# Sequence changes in a minibinder against a DUF2171 protein

The target is a DUF2171 domain-containing protein from Pseudomonadota.

Target sequence: MIDKTKIEEHAEIVGSCGNHVGTVDHVEGDFIKLTRDDSADGKHHYLPISALADIQPGRVITTMNHKAALSLLQDTPESGAGGFAAV

Starting binder sequence: SLILMKNYRDQKRVLREIFDRFHNNPGVTFEEVIDEIRRRGGGPEVIRVIREEFPDLSEDFLRILERRLREPS

This is the structural model for those sequences.
């Protein structure tokens, strides 16, 4: 059970493996917006909050390893963006 | 069931089945993984098997999982 209000700006996002996924910029709806610092394309990306296992002080832990979590990152904070995105 | 959690080889197989099945379905939540472990008769004691079978899982993640399995359903 995830309490969005515990997600801290600048918290580190790690996978279930403990490896780095990204850094929290802020919460936007049902997504965490990541800072551009860890982005290969220089853009903000978004991680669905449904992918989280826990929130700790300064730290957010996903349910999957960091490679799988990176594959979930979206360019927009919209549910179903991959399969049901508007044209 | 007690059989699933008494025999280490069977515990290994069941836990791999759970993690593989739920891991391959992107809509599966952490809560659903917890519920399936419980349904198969697993509790916090299975963390020893999970640690050995999934060496890539961090100790923080294992502690979270153990905590969730210890809580009442």
């Amino acid at each position: 059970m995830i309490d969005k209000t515990k997600i801290e700006e600048h918290a580190e996002i790690v996978g279930s493996c403990g490896n780095h996924v990204g850094t929290v910029d802020h919460v936007e709806g049902d997504f965490i917006k990541l800072t551009r610092d860890d982005s290969a394309d220089g853009k903000h990306h978004y991680l669905p909050i449904s992918a989280l296992a826990d929130i700790q002080p300064g730290r957010v832990i996903t349910t999957m390893n960091h490679k799988a979590a990176l594959s979930l990152l979206q360019d927009t904070p919209e549910s179903g963006a991959g399969g049901f995105a508007a044209v | 069931s007690l059989i699933l959690m008494k025999n280490y080889r069977d515990q290994k197989r069941v836990l791999r089945e759970i993690f593989d099945r739920f891991h391959n379905n992107p809509g599966v939540t952490f809560e659903e993984v917890i519920d399936e472990i419980r349904r198969r008769g697993g509790g916090p004691e299975v963390i020893r098997v999970i640690r050995e079978e999934f060496p890539d899982l961090s100790e923080d993640f294992l502690r979270i999982l153990e905590r969730r399995l210890r809580e009442p359903s």

Every structure and outcome here is a computational prediction, and none has been confirmed by experiment.

Round 1. The S58W variant will presumably bind more weakly than the parent, which for now is the starting design. Binder S58 sits in a loop, hydrogen bonding to the backbone of target S16 and resting against C17. Tryptophan leaves no reliable binding pose, perhaps because its large ring cannot fit where the two backbones approach so closely.

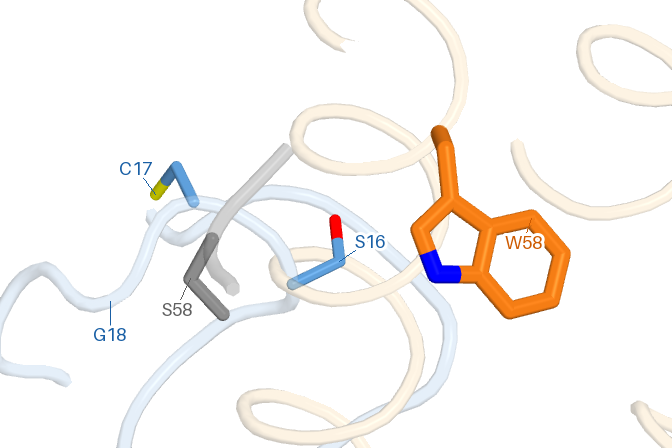
S58W laid onto the parent's pose near target S16, C17 and G18, with the old side chain gray, the new one orange and target residues blue. In every panel, a dashed line is a polar contact in that particular model; a bond that most other predictions lack is treated as absent in the text.

Round 2. In the modelled complex, D56V/F61Q is an affinity-reducing pair of changes. Binder loop residue D56 only grazes target S16 and C17, whereas F61, on helix 4, lies against target S16, A53 and T63. The variant cannot be placed with confidence. Trading an aromatic ring for a polar amide is a plausible cause, though D56V may contribute.

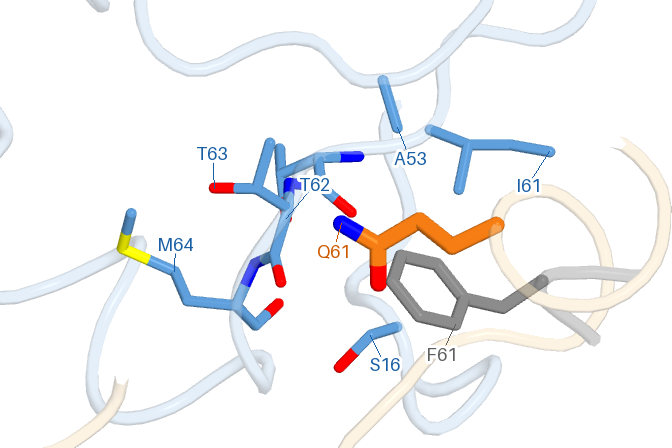
F61Q laid onto the parent's pose, with target S16, A53 and T63.

Round 3. With F30I on the binder, predicted affinity roughly matches the parent's. F30, on helix 2, contacts target A53 and T63. Isoleucine keeps only A53, while binder P26 picks up target L72, which may offset the loss. The change is not carried forward.

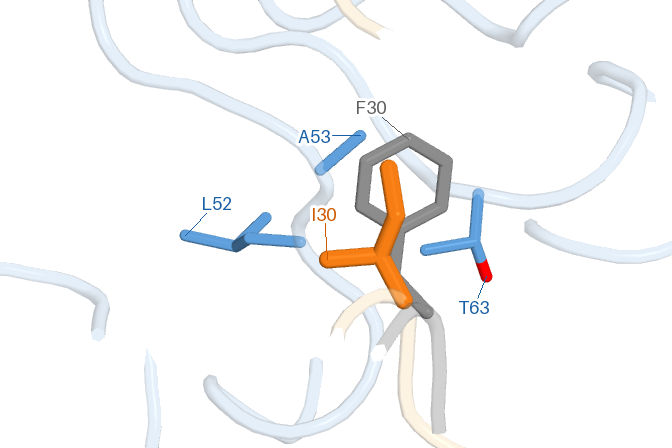
F30I beside target L52, A53 and T63.

Round 4. D56Y/F61M, compared with the parent, is predicted to reduce affinity, and no dependable pose emerges. Methionine is hydrophobic, but its flexible chain may be a poor substitute for a flat ring against target S16, A53 and T63. The bulky tyrosine in the binder's loop could also be responsible.

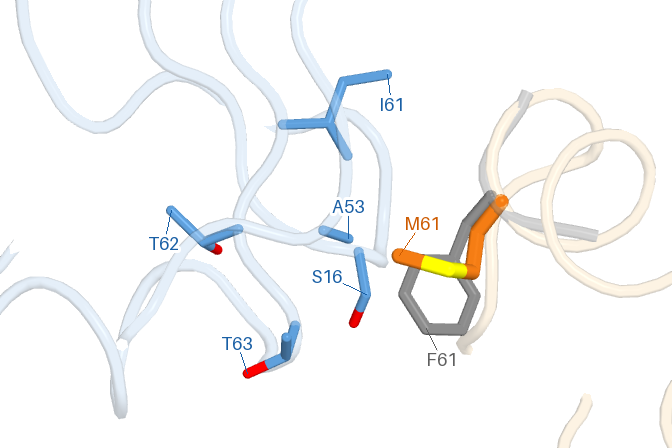
F61M with target S16, A53 and T63.

Round 5. The R68P variant will presumably bind on par with the parent. Binder R68, on helix 4, only brushes target M1. Proline makes no lasting contact, and binder I64 gains one with target A53. Proline usually disrupts helices, but this one may be near enough to the chain's end to be tolerated. The parent stays.

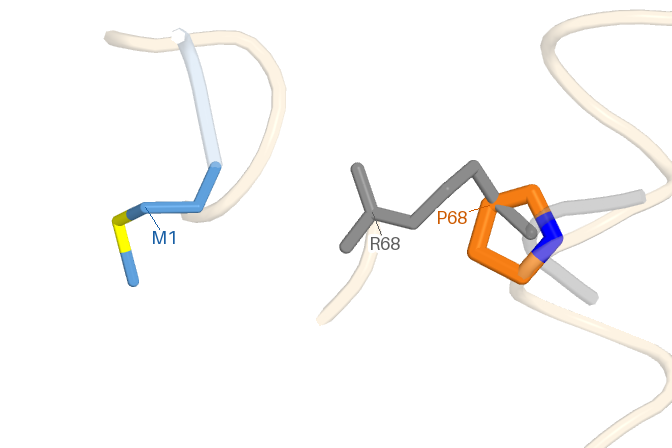
R68P with target M1.

Round 6. For the binder in complex with the target, S58Y/R67H is computed to be affinity-reducing, with no trustworthy pose. It alters two polar anchors: the serine bonded to target S16, and the helix 4 arginine that forms a salt bridge with target D54. Tyrosine may crowd the loop, as suspected for tryptophan, while histidine is probably too short and too weakly charged to replace arginine.

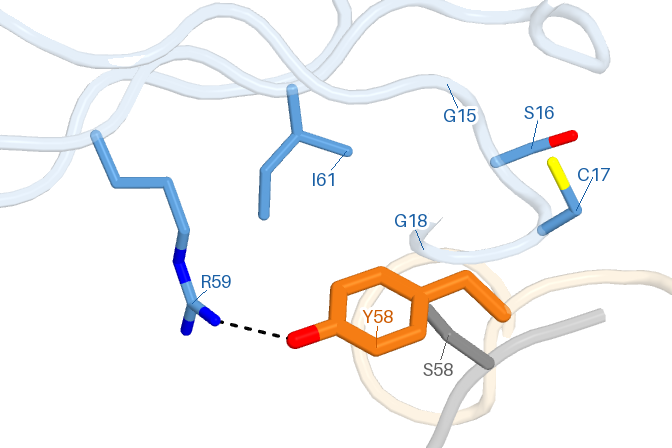
S58Y near target S16, C17 and R59.

Round 7. With F61V on the binder, expected affinity falls relative to the parent, and the pose becomes uncertain. This change isolates position 61 and suggests that being hydrophobic is not enough there. Short, branched valine probably cannot span target S16, A53 and T63 as phenylalanine does.

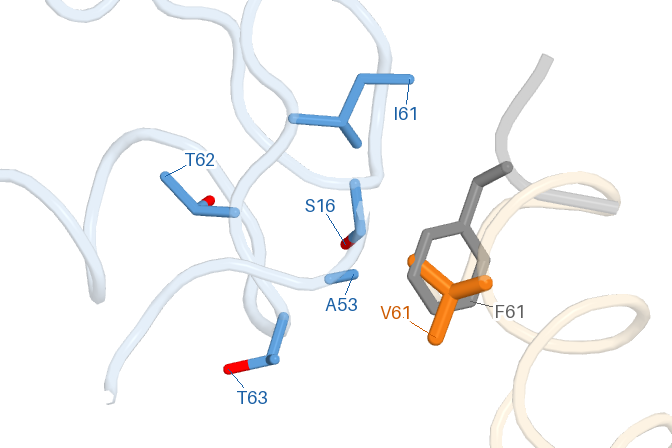
F61V with target S16, A53 and T63.

Round 8. H23D/E31D, compared with the parent, is predicted to enhance affinity greatly. On binder helix 1, H23 skims target A68, and its replacement has no stable contact. On helix 2, position 31 grazes target M1 both before and after. These contacts do not explain the gain, and neither change can be credited alone. The variant becomes the parent.

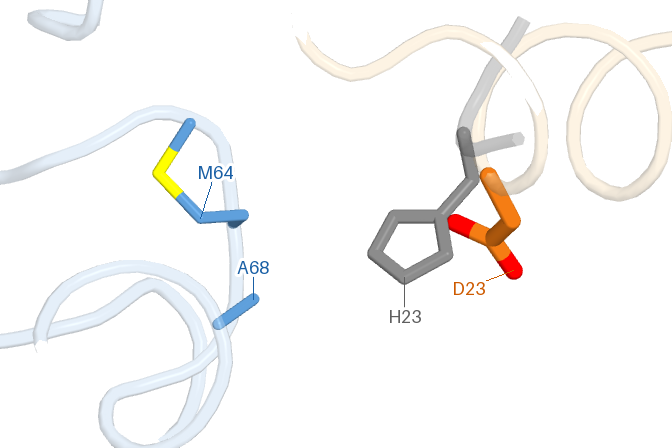
H23D near target M64 and A68.

Round 9. The F30L variant will presumably bind far more weakly than the new parent. Leucine keeps target A53 but loses T63, which binder F22 now touches. Isoleucine also lost T63, at no clear cost in the earlier parent, so that loss alone does not explain the drop. Side chain shape or the changed background may matter.

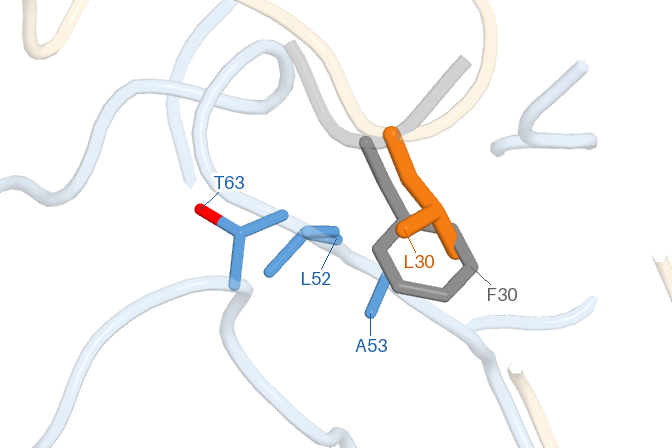
F30L beside target L52, A53 and T63.

Round 10. In the modelled complex, L57Y/F61N is strongly affinity-reducing. Binder loop residue L57 leans on target S16, and in this parent F61 covers target S16 and T63. The variant finds no convincing pose. A larger residue at 57 and a small polar one at 61 may together undo the close fit around S16.

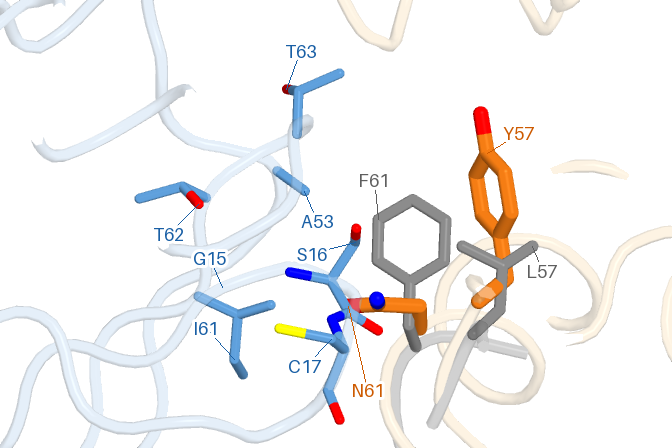
L57Y/F61N laid onto the parent's pose, with target S16, A53 and T63.

Round 11. With D56G/D60S on the binder, predicted affinity drops far below the parent's. D60, on helix 4, forms a salt bridge with target R59. Serine still touches R59 and hydrogen bonds to target E12, but the charge pair is gone and the pose shifts. Glycine gives up D56's faint contacts with target S16 and C17. Lost charge, a looser loop or both could be to blame.

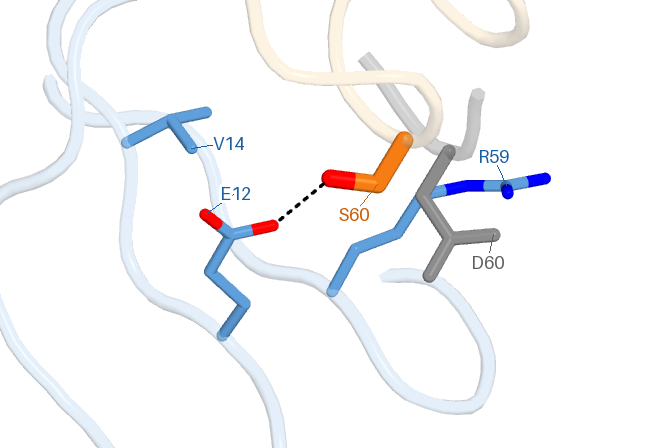
D60S with target E12, V14 and R59, the old binder laid onto the new pose.

Round 12. D60E/I64V, compared with the parent, is predicted to enhance affinity. Both changes lie on helix 4. Glutamate keeps the salt bridge to target R59 and also packs against R59 and I61. Valine stays on target D54 but releases I61, and binder F22 gains target T63. The longer acid may use room that the smaller valine frees, though neither is tested alone. Both are carried forward.

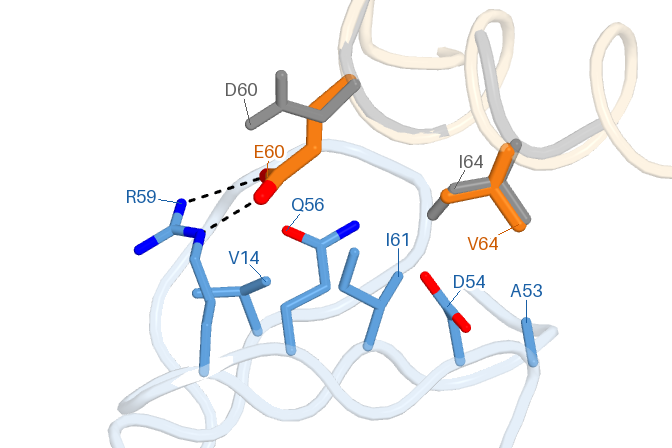
D60E/I64V with target D54, R59 and I61.

Round 13. The L57Q/F61Q variant will presumably bind much more weakly than the parent. Two hydrophobic binder residues that share target S16, with F61 also reaching T63, become flexible amides, and no reliable pose remains. Polar groups are costly to bury without hydrogen bond partners, which may be the problem here.

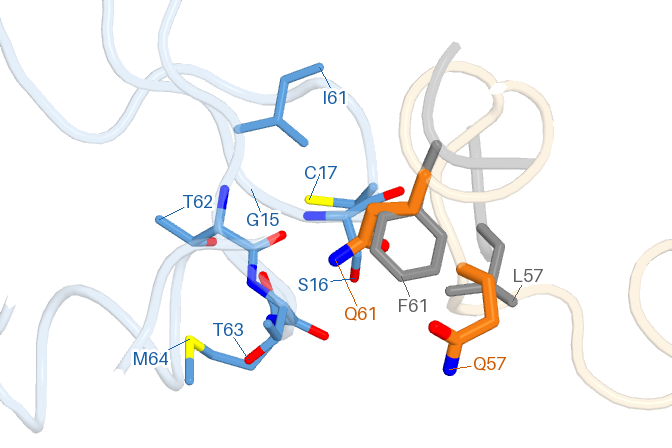
L57Q/F61Q laid onto the parent's pose, with target S16, C17 and T63.

Round 14. For the binder in complex with the target, F61Y/R67N is computed to be sharply affinity-reducing, and its placement is uncertain. Tyrosine keeps the ring that meets target S16 and T63 but adds a hydroxyl that may not fit. Neutral asparagine cannot form the salt bridge to target D54. Either change could account for the loss.

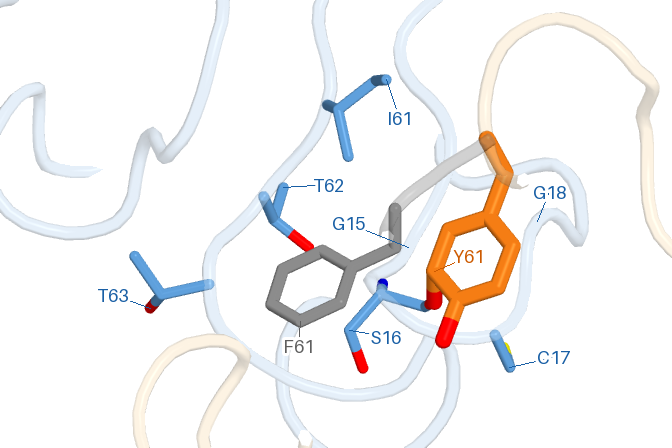
F61Y among target S16, I61 and T63.

Round 15. With F22V on the binder, predicted affinity rises far above the parent's. F22, on helix 1, touches target T63, while valine reaches both T63 and M64. Next door, binder D23 now settles against target N65 and hydrogen bonds to its backbone and side chain. The smaller residue probably lets helix 1 sit closer to this target loop, bringing the aspartate from round 8 into range. This variant becomes the parent.

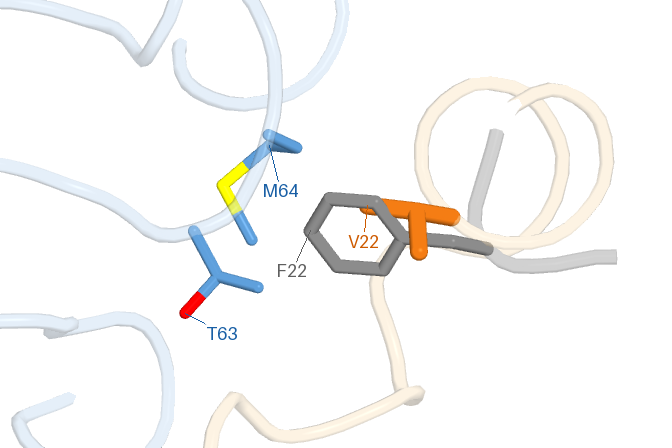
F22V with target T63 and M64, the old binder laid onto the new pose.

Round 16. F30Y/D31L, compared with the parent, is predicted to reduce affinity severely. Tyrosine still lies against target A53 and T63, but position 30 loses its backbone hydrogen bond to T63, and leucine drops the slight contact with target M1. On helix 1, binder V22 leaves target T63, and D23 loses its hydrogen bonds to target N65. The altered helix 2 may be nudging helix 1 off the target loop. Neither change is kept.

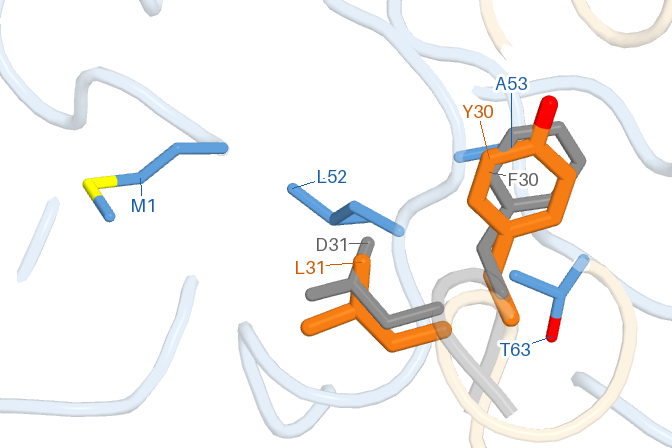
F30Y/D31L with target M1, A53 and T63.

The best design overall comes from round 15 and carries F22V/H23D/E31D/D60E/I64V. It is predicted to bind far better than the start, with a confidently modelled interface.

Final binder sequence: SLILMKNYRDQKRVLREIFDRVDNNPGVTFDEVIDEIRRRGGGPEVIRVIREEFPDLSEEFLRVLERRLREPS

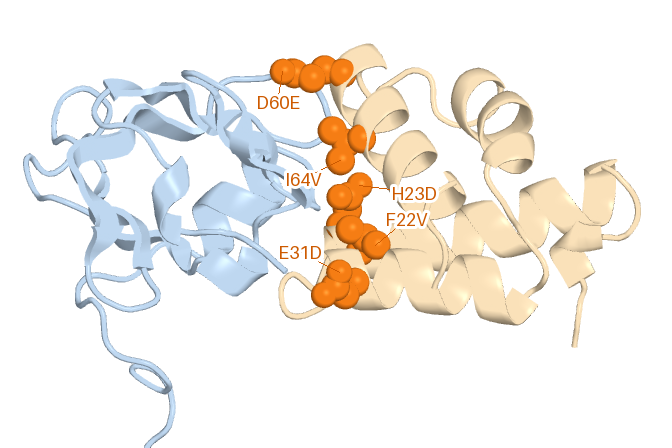
The whole final complex, with the target pale blue, the binder pale orange and side chains that differ from the start as orange spheres.

Against this target, the predictions favor a hydrophobic center: binder F30 on target A53 and T63, F61 on target S16 and T63, and L57 on target S16. Beside it, they favor a small serine at binder position 58, bonded to the backbone of target S16. Helix 4 does best with complementary charges, E60 for target R59 and R67 for target D54, and a compact V64 between them. On helix 1, they prefer valine to phenylalanine at 22, next to an aspartate at 23 that can hydrogen bond to target N65.

The predictions argue most consistently against replacing binder F61: every variant that does so fares worse, although only valine is tested alone. They also disfavor large rings at 58 and leucine at 30, though isoleucine is tolerated there in the starting design. On the less direct evidence of paired changes, they advise against polar groups at 57, tyrosine at 30 with leucine at 31, and giving up either salt bridge.